Interviewer: The target is a tail protein from unclassified Caudoviricetes: MIKINGNEILKQPTSYNDDPETIKTDSFAIDGTIERQKYPDKKRVKLSYDRATPELVRYFKDLENQAQITFENNESVWGLLSFTGLITDFSVSEYRRGGDLLTELDVTIREF

The starting nanobody is: EVQLVESGGGLVQAGGSLRLSCVASGITDGLKIMAWYRQPPGNERDWVATIKRGYTSYADSVKGRFTVSRDNAKNTLYLQMNSLEPEDTATYYCWDFNREIWGQGTLVTVSS

Modelled complex:
């Protein structure tokens, strides 16, 4: 079950990705070589919907307007994923297929 | 090339105030989602504050004492730190969520 701000997500995504992301601080030494610092992996979640209702778009738009949300998914093979962060990317695309107007929605959530 | 440069760090006594600045250079499309982090000596880098449009959020440890703001005309992010405590001693970094880049940091030392 996916929860955002402690509430069950309005609709399960068509596609879900929570691959870890390593945050690195790269800098150049005076001689031009790259110096890299290690950080703990930052959590990153991508949610995709191939058919989004206006209600679902509005749901995520309201969340995108917040500077802080909590995210939880307890159905991972490896256990509970839980973090505080925000929506950093939110895109809505409309197209027609067979006379139907369809809406695609992509949302990226990143840990602080 | 986009760069973030922090300044304003220094030595201050407990109860004092400092204002940090983070100037972004090489920006053509403005600042969007910006944050302050801090790394206490020997510890991991911790989230402090985020600003997104007109909305702000703060870590519990700094609420009511720290204020994040920005000047979009100058592409500058600010952190006003009031009622400083020795536990606030850290290197402070600005972070651009959209470009995924760090500044090089400014050291704040709070003496008792």

Every structure and binding effect here comes from a model, with nothing measured experimentally.

How does the first trial, R53I+S57T in the binder's sequential numbering, fare?

Designer: It comes out far behind in the prediction, with no reliable pose. In CDR2, R53 forms a salt bridge with target E64 and hydrogen-bonds to N65, while S57 bonds to the backbone of target A67. Isoleucine cannot replace arginine's polar contacts, which may explain the loss.

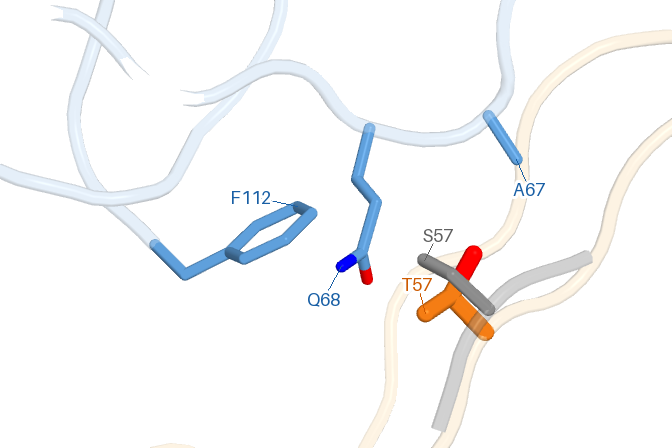
S57T near target A67, Q68 and F112, with old side chains gray, new ones orange and target residues blue. Only one of the repeated predictions is pictured each time, with dashes for its possible hydrogen bonds; the text follows the consensus of the predictions, so the two can differ.

Interviewer: What about I33L+T50F?

Designer: That is computed to be strongly unfavorable, and the docking becomes uncertain. In the parent, still the starting design, CDR1's I33 rests on target L86 and T88, and CDR2's T50 on F112. Reshaping one and enlarging the other may spoil the fit.

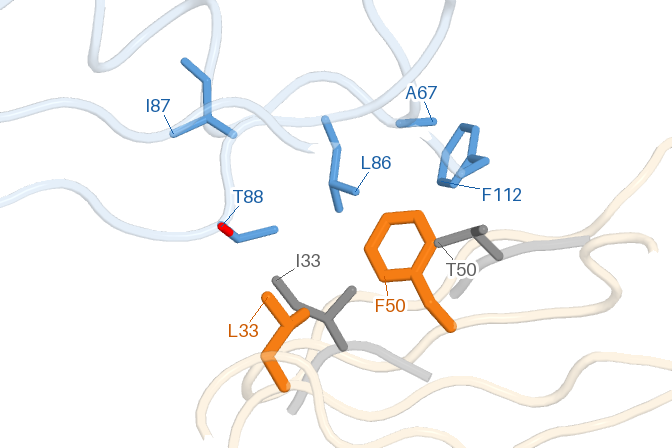
I33L+T50F beside target L86, T88 and F112.

Interviewer: And F97Y+E100H, in CDR3?

Designer: It comes out behind in the prediction. Y97 keeps phenylalanine's packing on target L86 and T88, but loses F112 and the backbone hydrogen bond to R110. H100 hydrogen-bonds to target E21 and R110, perhaps a poor trade for glutamate's salt bridge with R110.

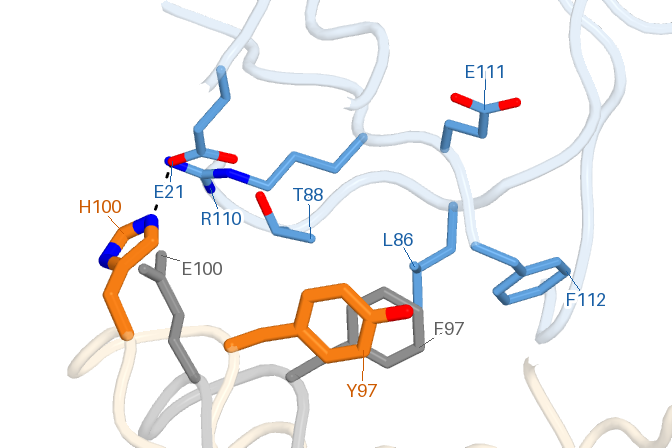
F97Y+E100H with target E21, L86, T88 and R110.

Interviewer: How does Y55W+S57I do?

Designer: The pair is computed to be unfavorable. The ring at CDR2 position 55 moves from target N65 to Q66 and A67. I57 reaches Q68 and F112 but gives up serine's bond to A67. Binder N98 gains a hydrogen bond to the target T88 backbone, so the contacts give no clear explanation.

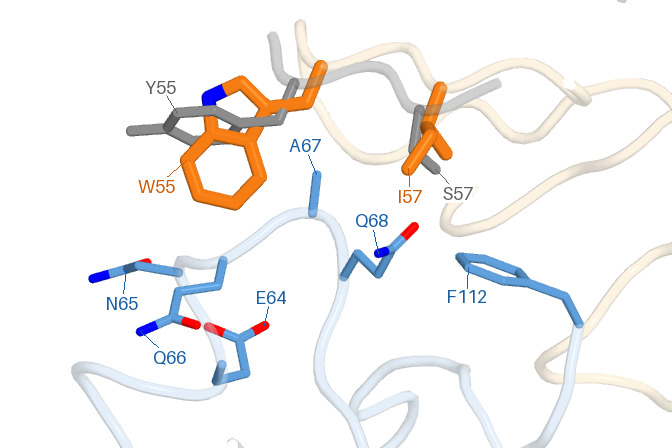
Y55W+S57I near target N65, Q66, A67 and Q68.

Interviewer: What does S57W+Y58F give?

Designer: A design far behind in the prediction, with no dependable placement. Binder Y58 only grazes target Q68, so I suspect the tryptophan, which may be too large for serine's spot against A67.

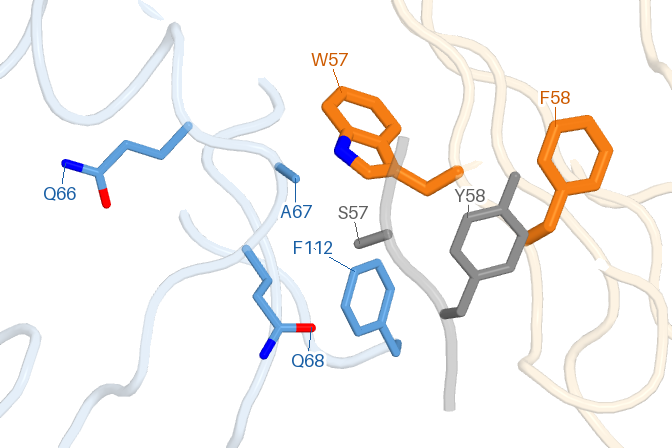
S57W+Y58F beside target A67, Q68 and F112.

Interviewer: And Y55P+E100R?

Designer: It is computed to be highly unfavorable, leaving the pose unresolved. Proline removes the ring lying on target N65 and constrains CDR2. Arginine puts a positive charge where E100 pairs with target R110, inviting repulsion.

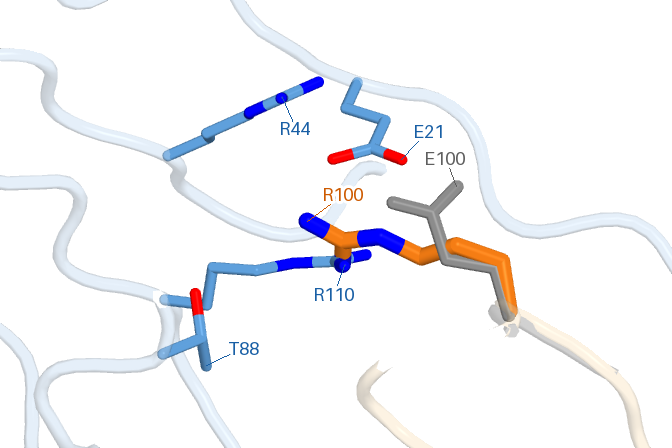
E100R, laid onto the parent's pose, near target E21, R44 and R110.

Interviewer: Where does T56S+S57D land?

Designer: Far behind the parent in the prediction, without a convincing complex. CDR2's T56 only brushes target A67. Aspartate at 57 would bring a charge against that alanine, possibly hard to accommodate.

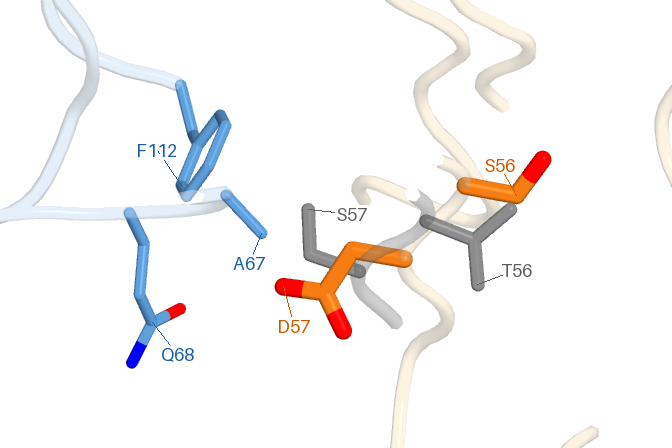
T56S+S57D by target A67, Q68 and F112.

Interviewer: What happens with S57A+N98L?

Designer: It comes out ahead in the prediction and becomes the parent. A57 loses serine's hydrogen bond but nestles against target A67 and Q68. In CDR3, L98 packs against target T88, which asparagine hardly reaches. Binder E44 loses target P40, and F97 loses T88. The new nonpolar packing may outweigh that, though neither swap is isolated.

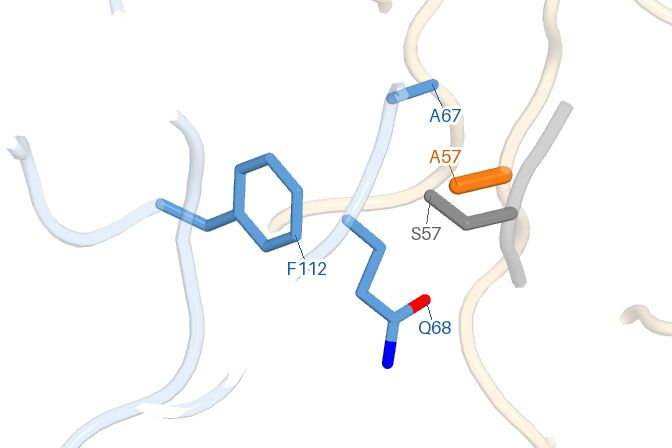
S57A against target A67, Q68 and F112.

Interviewer: How about I33F+E100Q?

Designer: Those swaps are computed to be very unfavorable, and no pose is trustworthy. Phenylalanine may crowd target L86 and T88, while neutral glutamine cannot keep the salt bridge to R110.

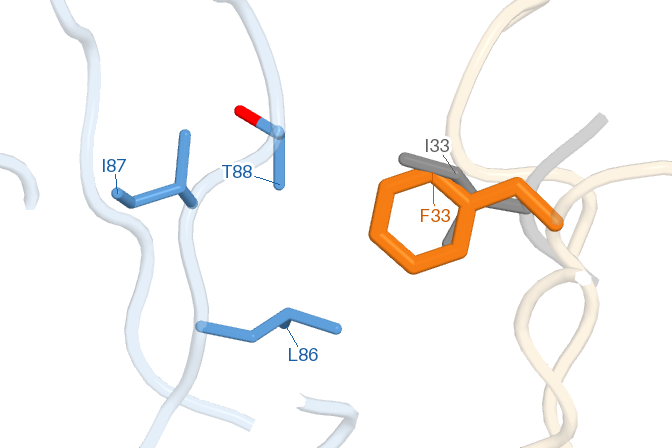
I33F beside target L86, I87 and T88.

Interviewer: And I33R+R53N?

Designer: The prediction puts it far behind, with the binder's placement unclear. R33 brings a charge to the packing on target L86 and T88. N53 removes the charge that pairs with target E64, although it also ends a close approach to the like-charged K61.

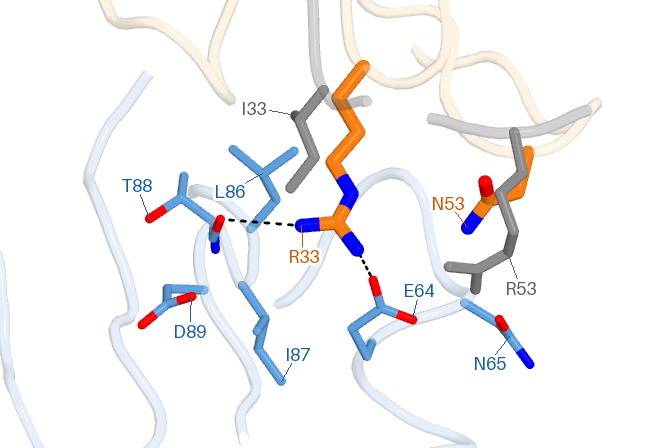
I33R+R53N near target E64, N65, L86 and T88.

Interviewer: What comes of T56D+F97A?

Designer: A large computed loss, with no settled pose. Binder T56 makes little contact, whereas F97 covers target L86 and F112. Alanine probably leaves that surface unfilled.

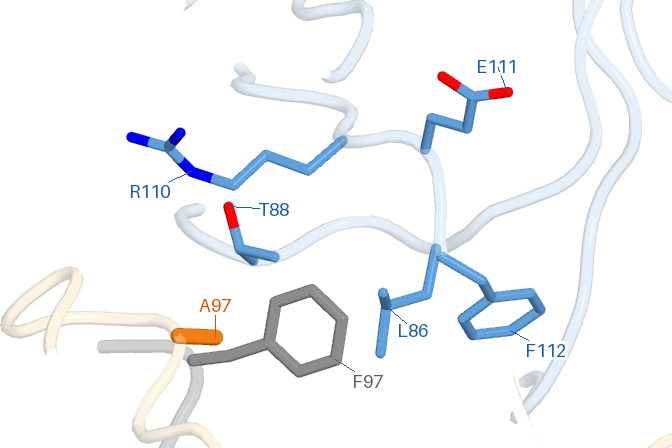
F97A with target L86, R110 and F112.

Interviewer: And T56R+F97S?

Designer: It too comes out far behind in the prediction and lacks a credible pose. Opposite charges at 56 give the same result, which points to the shared loss of nonpolar bulk at 97 without proving it.

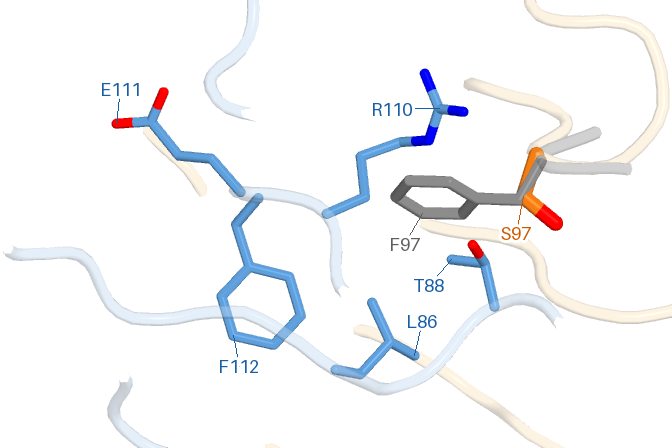
F97S with target L86, R110 and F112.

Interviewer: How does Y55L+W95Y fare?

Designer: It is computed to be favorable, and both swaps carry forward. L55 lies across target N65, Q66 and A67, where tyrosine packs only on N65. CDR3's Y95 hydrogen-bonds to target R110, which tryptophan scarcely meets. The pose shifts, bringing binder W102 onto target Y39 and E100 away from E21's like charge. Any of these could contribute.

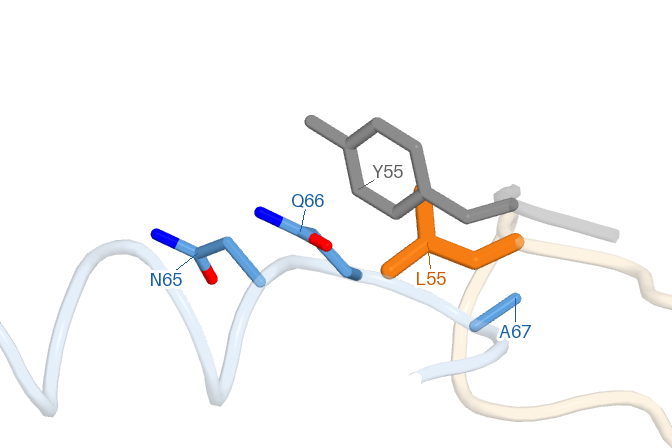
Y55L along target N65, Q66 and A67.

Interviewer: What about G54D+F97M?

Designer: This comes out ahead in the prediction and is the new parent. CDR2 position 54 has no lasting target contact before or after. M97 keeps the packing on target L86 and R110 and the backbone bond to R110, but releases F112, which binder A57 picks up as the pose shifts. W102 leaves target Y39, and E100 nears E21 again. Flexible methionine may fit better, but the contacts don't establish why the pair gains.

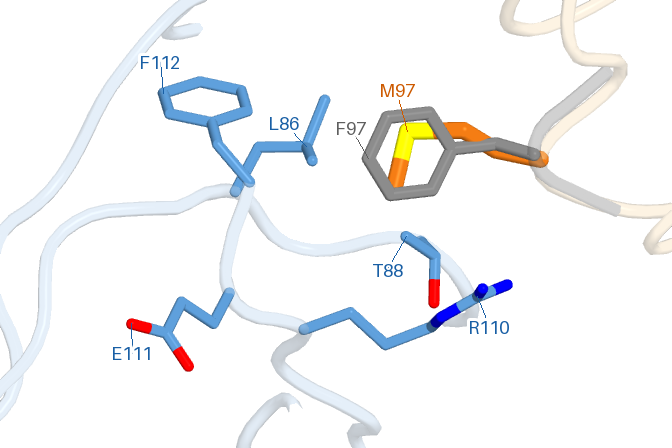
F97M among target L86, R110 and F112.

Interviewer: And T50R+L55G?

Designer: That is computed to be sharply unfavorable, with no reliable docking. Arginine puts a long, charged side chain where threonine meets target F112, and glycine removes leucine's packing on N65, Q66 and A67. Either could be responsible.

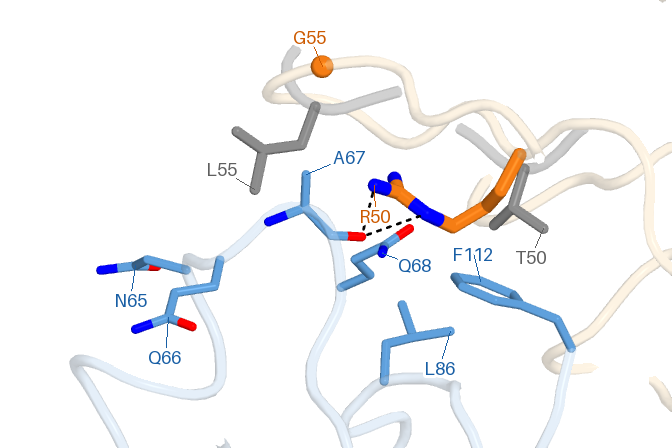
T50R+L55G near target N65, Q66, A67 and F112.

Interviewer: What does I33R+M97F do?

Designer: It falls far behind in the prediction, and the pose is uncertain. Earlier parents dock with F97, so suspicion falls on arginine replacing the isoleucine against target T88.

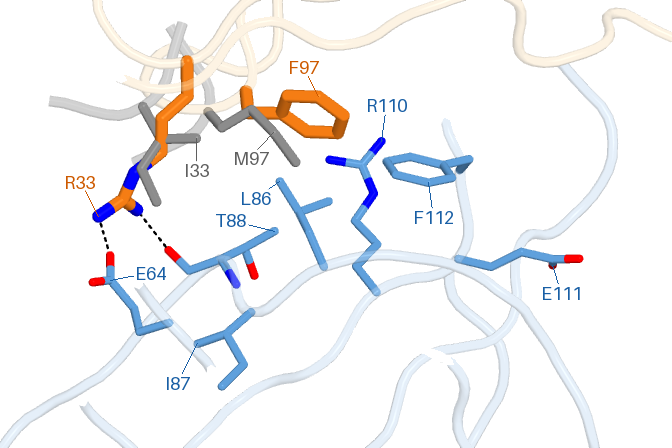
I33R+M97F beside target L86, T88 and R110.

Interviewer: How about K52R+L98F?

Designer: The swaps are computed to be unfavorable. CDR2's K52 bonds to the backbones of target E64 and I87, salt-bridges E64 and leans on L86. R52 keeps the backbone bonds and adds Q66, but loses the bridge and L86. F98 lets go of target T88. In the shifted pose, binder R53 also loses its bridge to E64, which E100's new bridge to R110 apparently cannot offset.

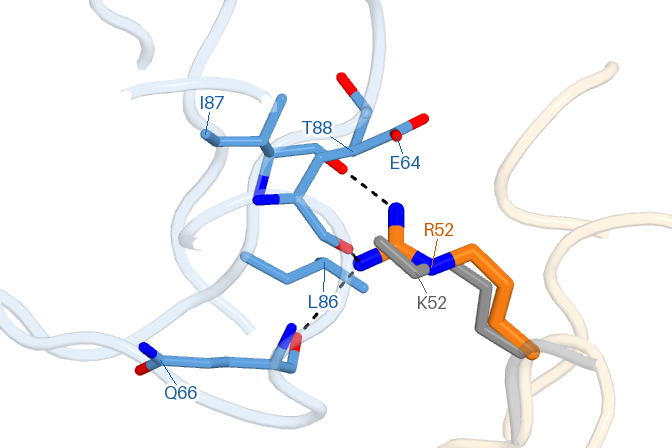
K52R near target E64, Q66, L86 and I87, with the old binder laid onto the new pose.

Interviewer: And I33W+L55R?

Designer: It comes out far behind in the prediction, with no well-defined complex. Tryptophan may be too bulky against target T88, and arginine may suit the N65 to A67 stretch less well than leucine.

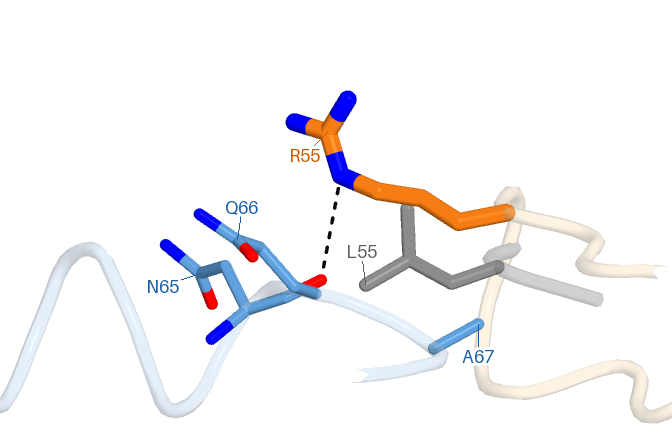
L55R beside target N65, Q66 and A67.

Interviewer: Which design is best overall?

Designer: The one carrying G54D+Y55L+S57A+W95Y+F97M+N98L, far ahead of the start in the prediction and with a confidently modelled interface: EVQLVESGGGLVQAGGSLRLSCVASGITDGLKIMAWYRQPPGNERDWVATIKRDLTAYADSVKGRFTVSRDNAKNTLYLQMNSLEPEDTATYYCYDMLREIWGQGTLVTVSS

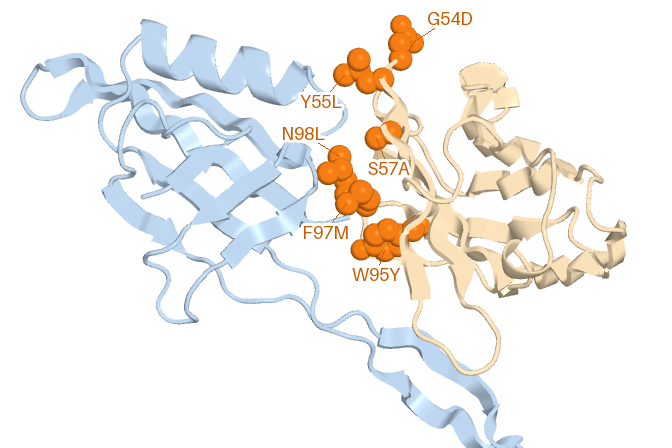
The final complex, with the target pale blue, the binder pale orange and changed side chains as orange spheres.

Interviewer: What does this target want from a binder?

Designer: The predictions favor positive charges at binder K52 and R53 facing target E64, and moderately sized nonpolar side chains around target L86 and T88: I33, M97 and L98. They favor leucine at 55 and a small alanine at 57 along target N65 to A67. Near target R110, they favor a hydrogen-bonding Y95 and an acidic E100, which in the final model bridges to R44. Binder T50 and framework Y37 and W47 surround target F112, while framework E44, R45 and W102 meet P40, Y39 and I23.

Since the swaps come in pairs, individual preferences are inferences. The predictions argue against replacing I33, K52, R53 or E100, enlarging 50 or 57, putting proline, glycine or arginine at 55, and shrinking 97 to alanine or serine.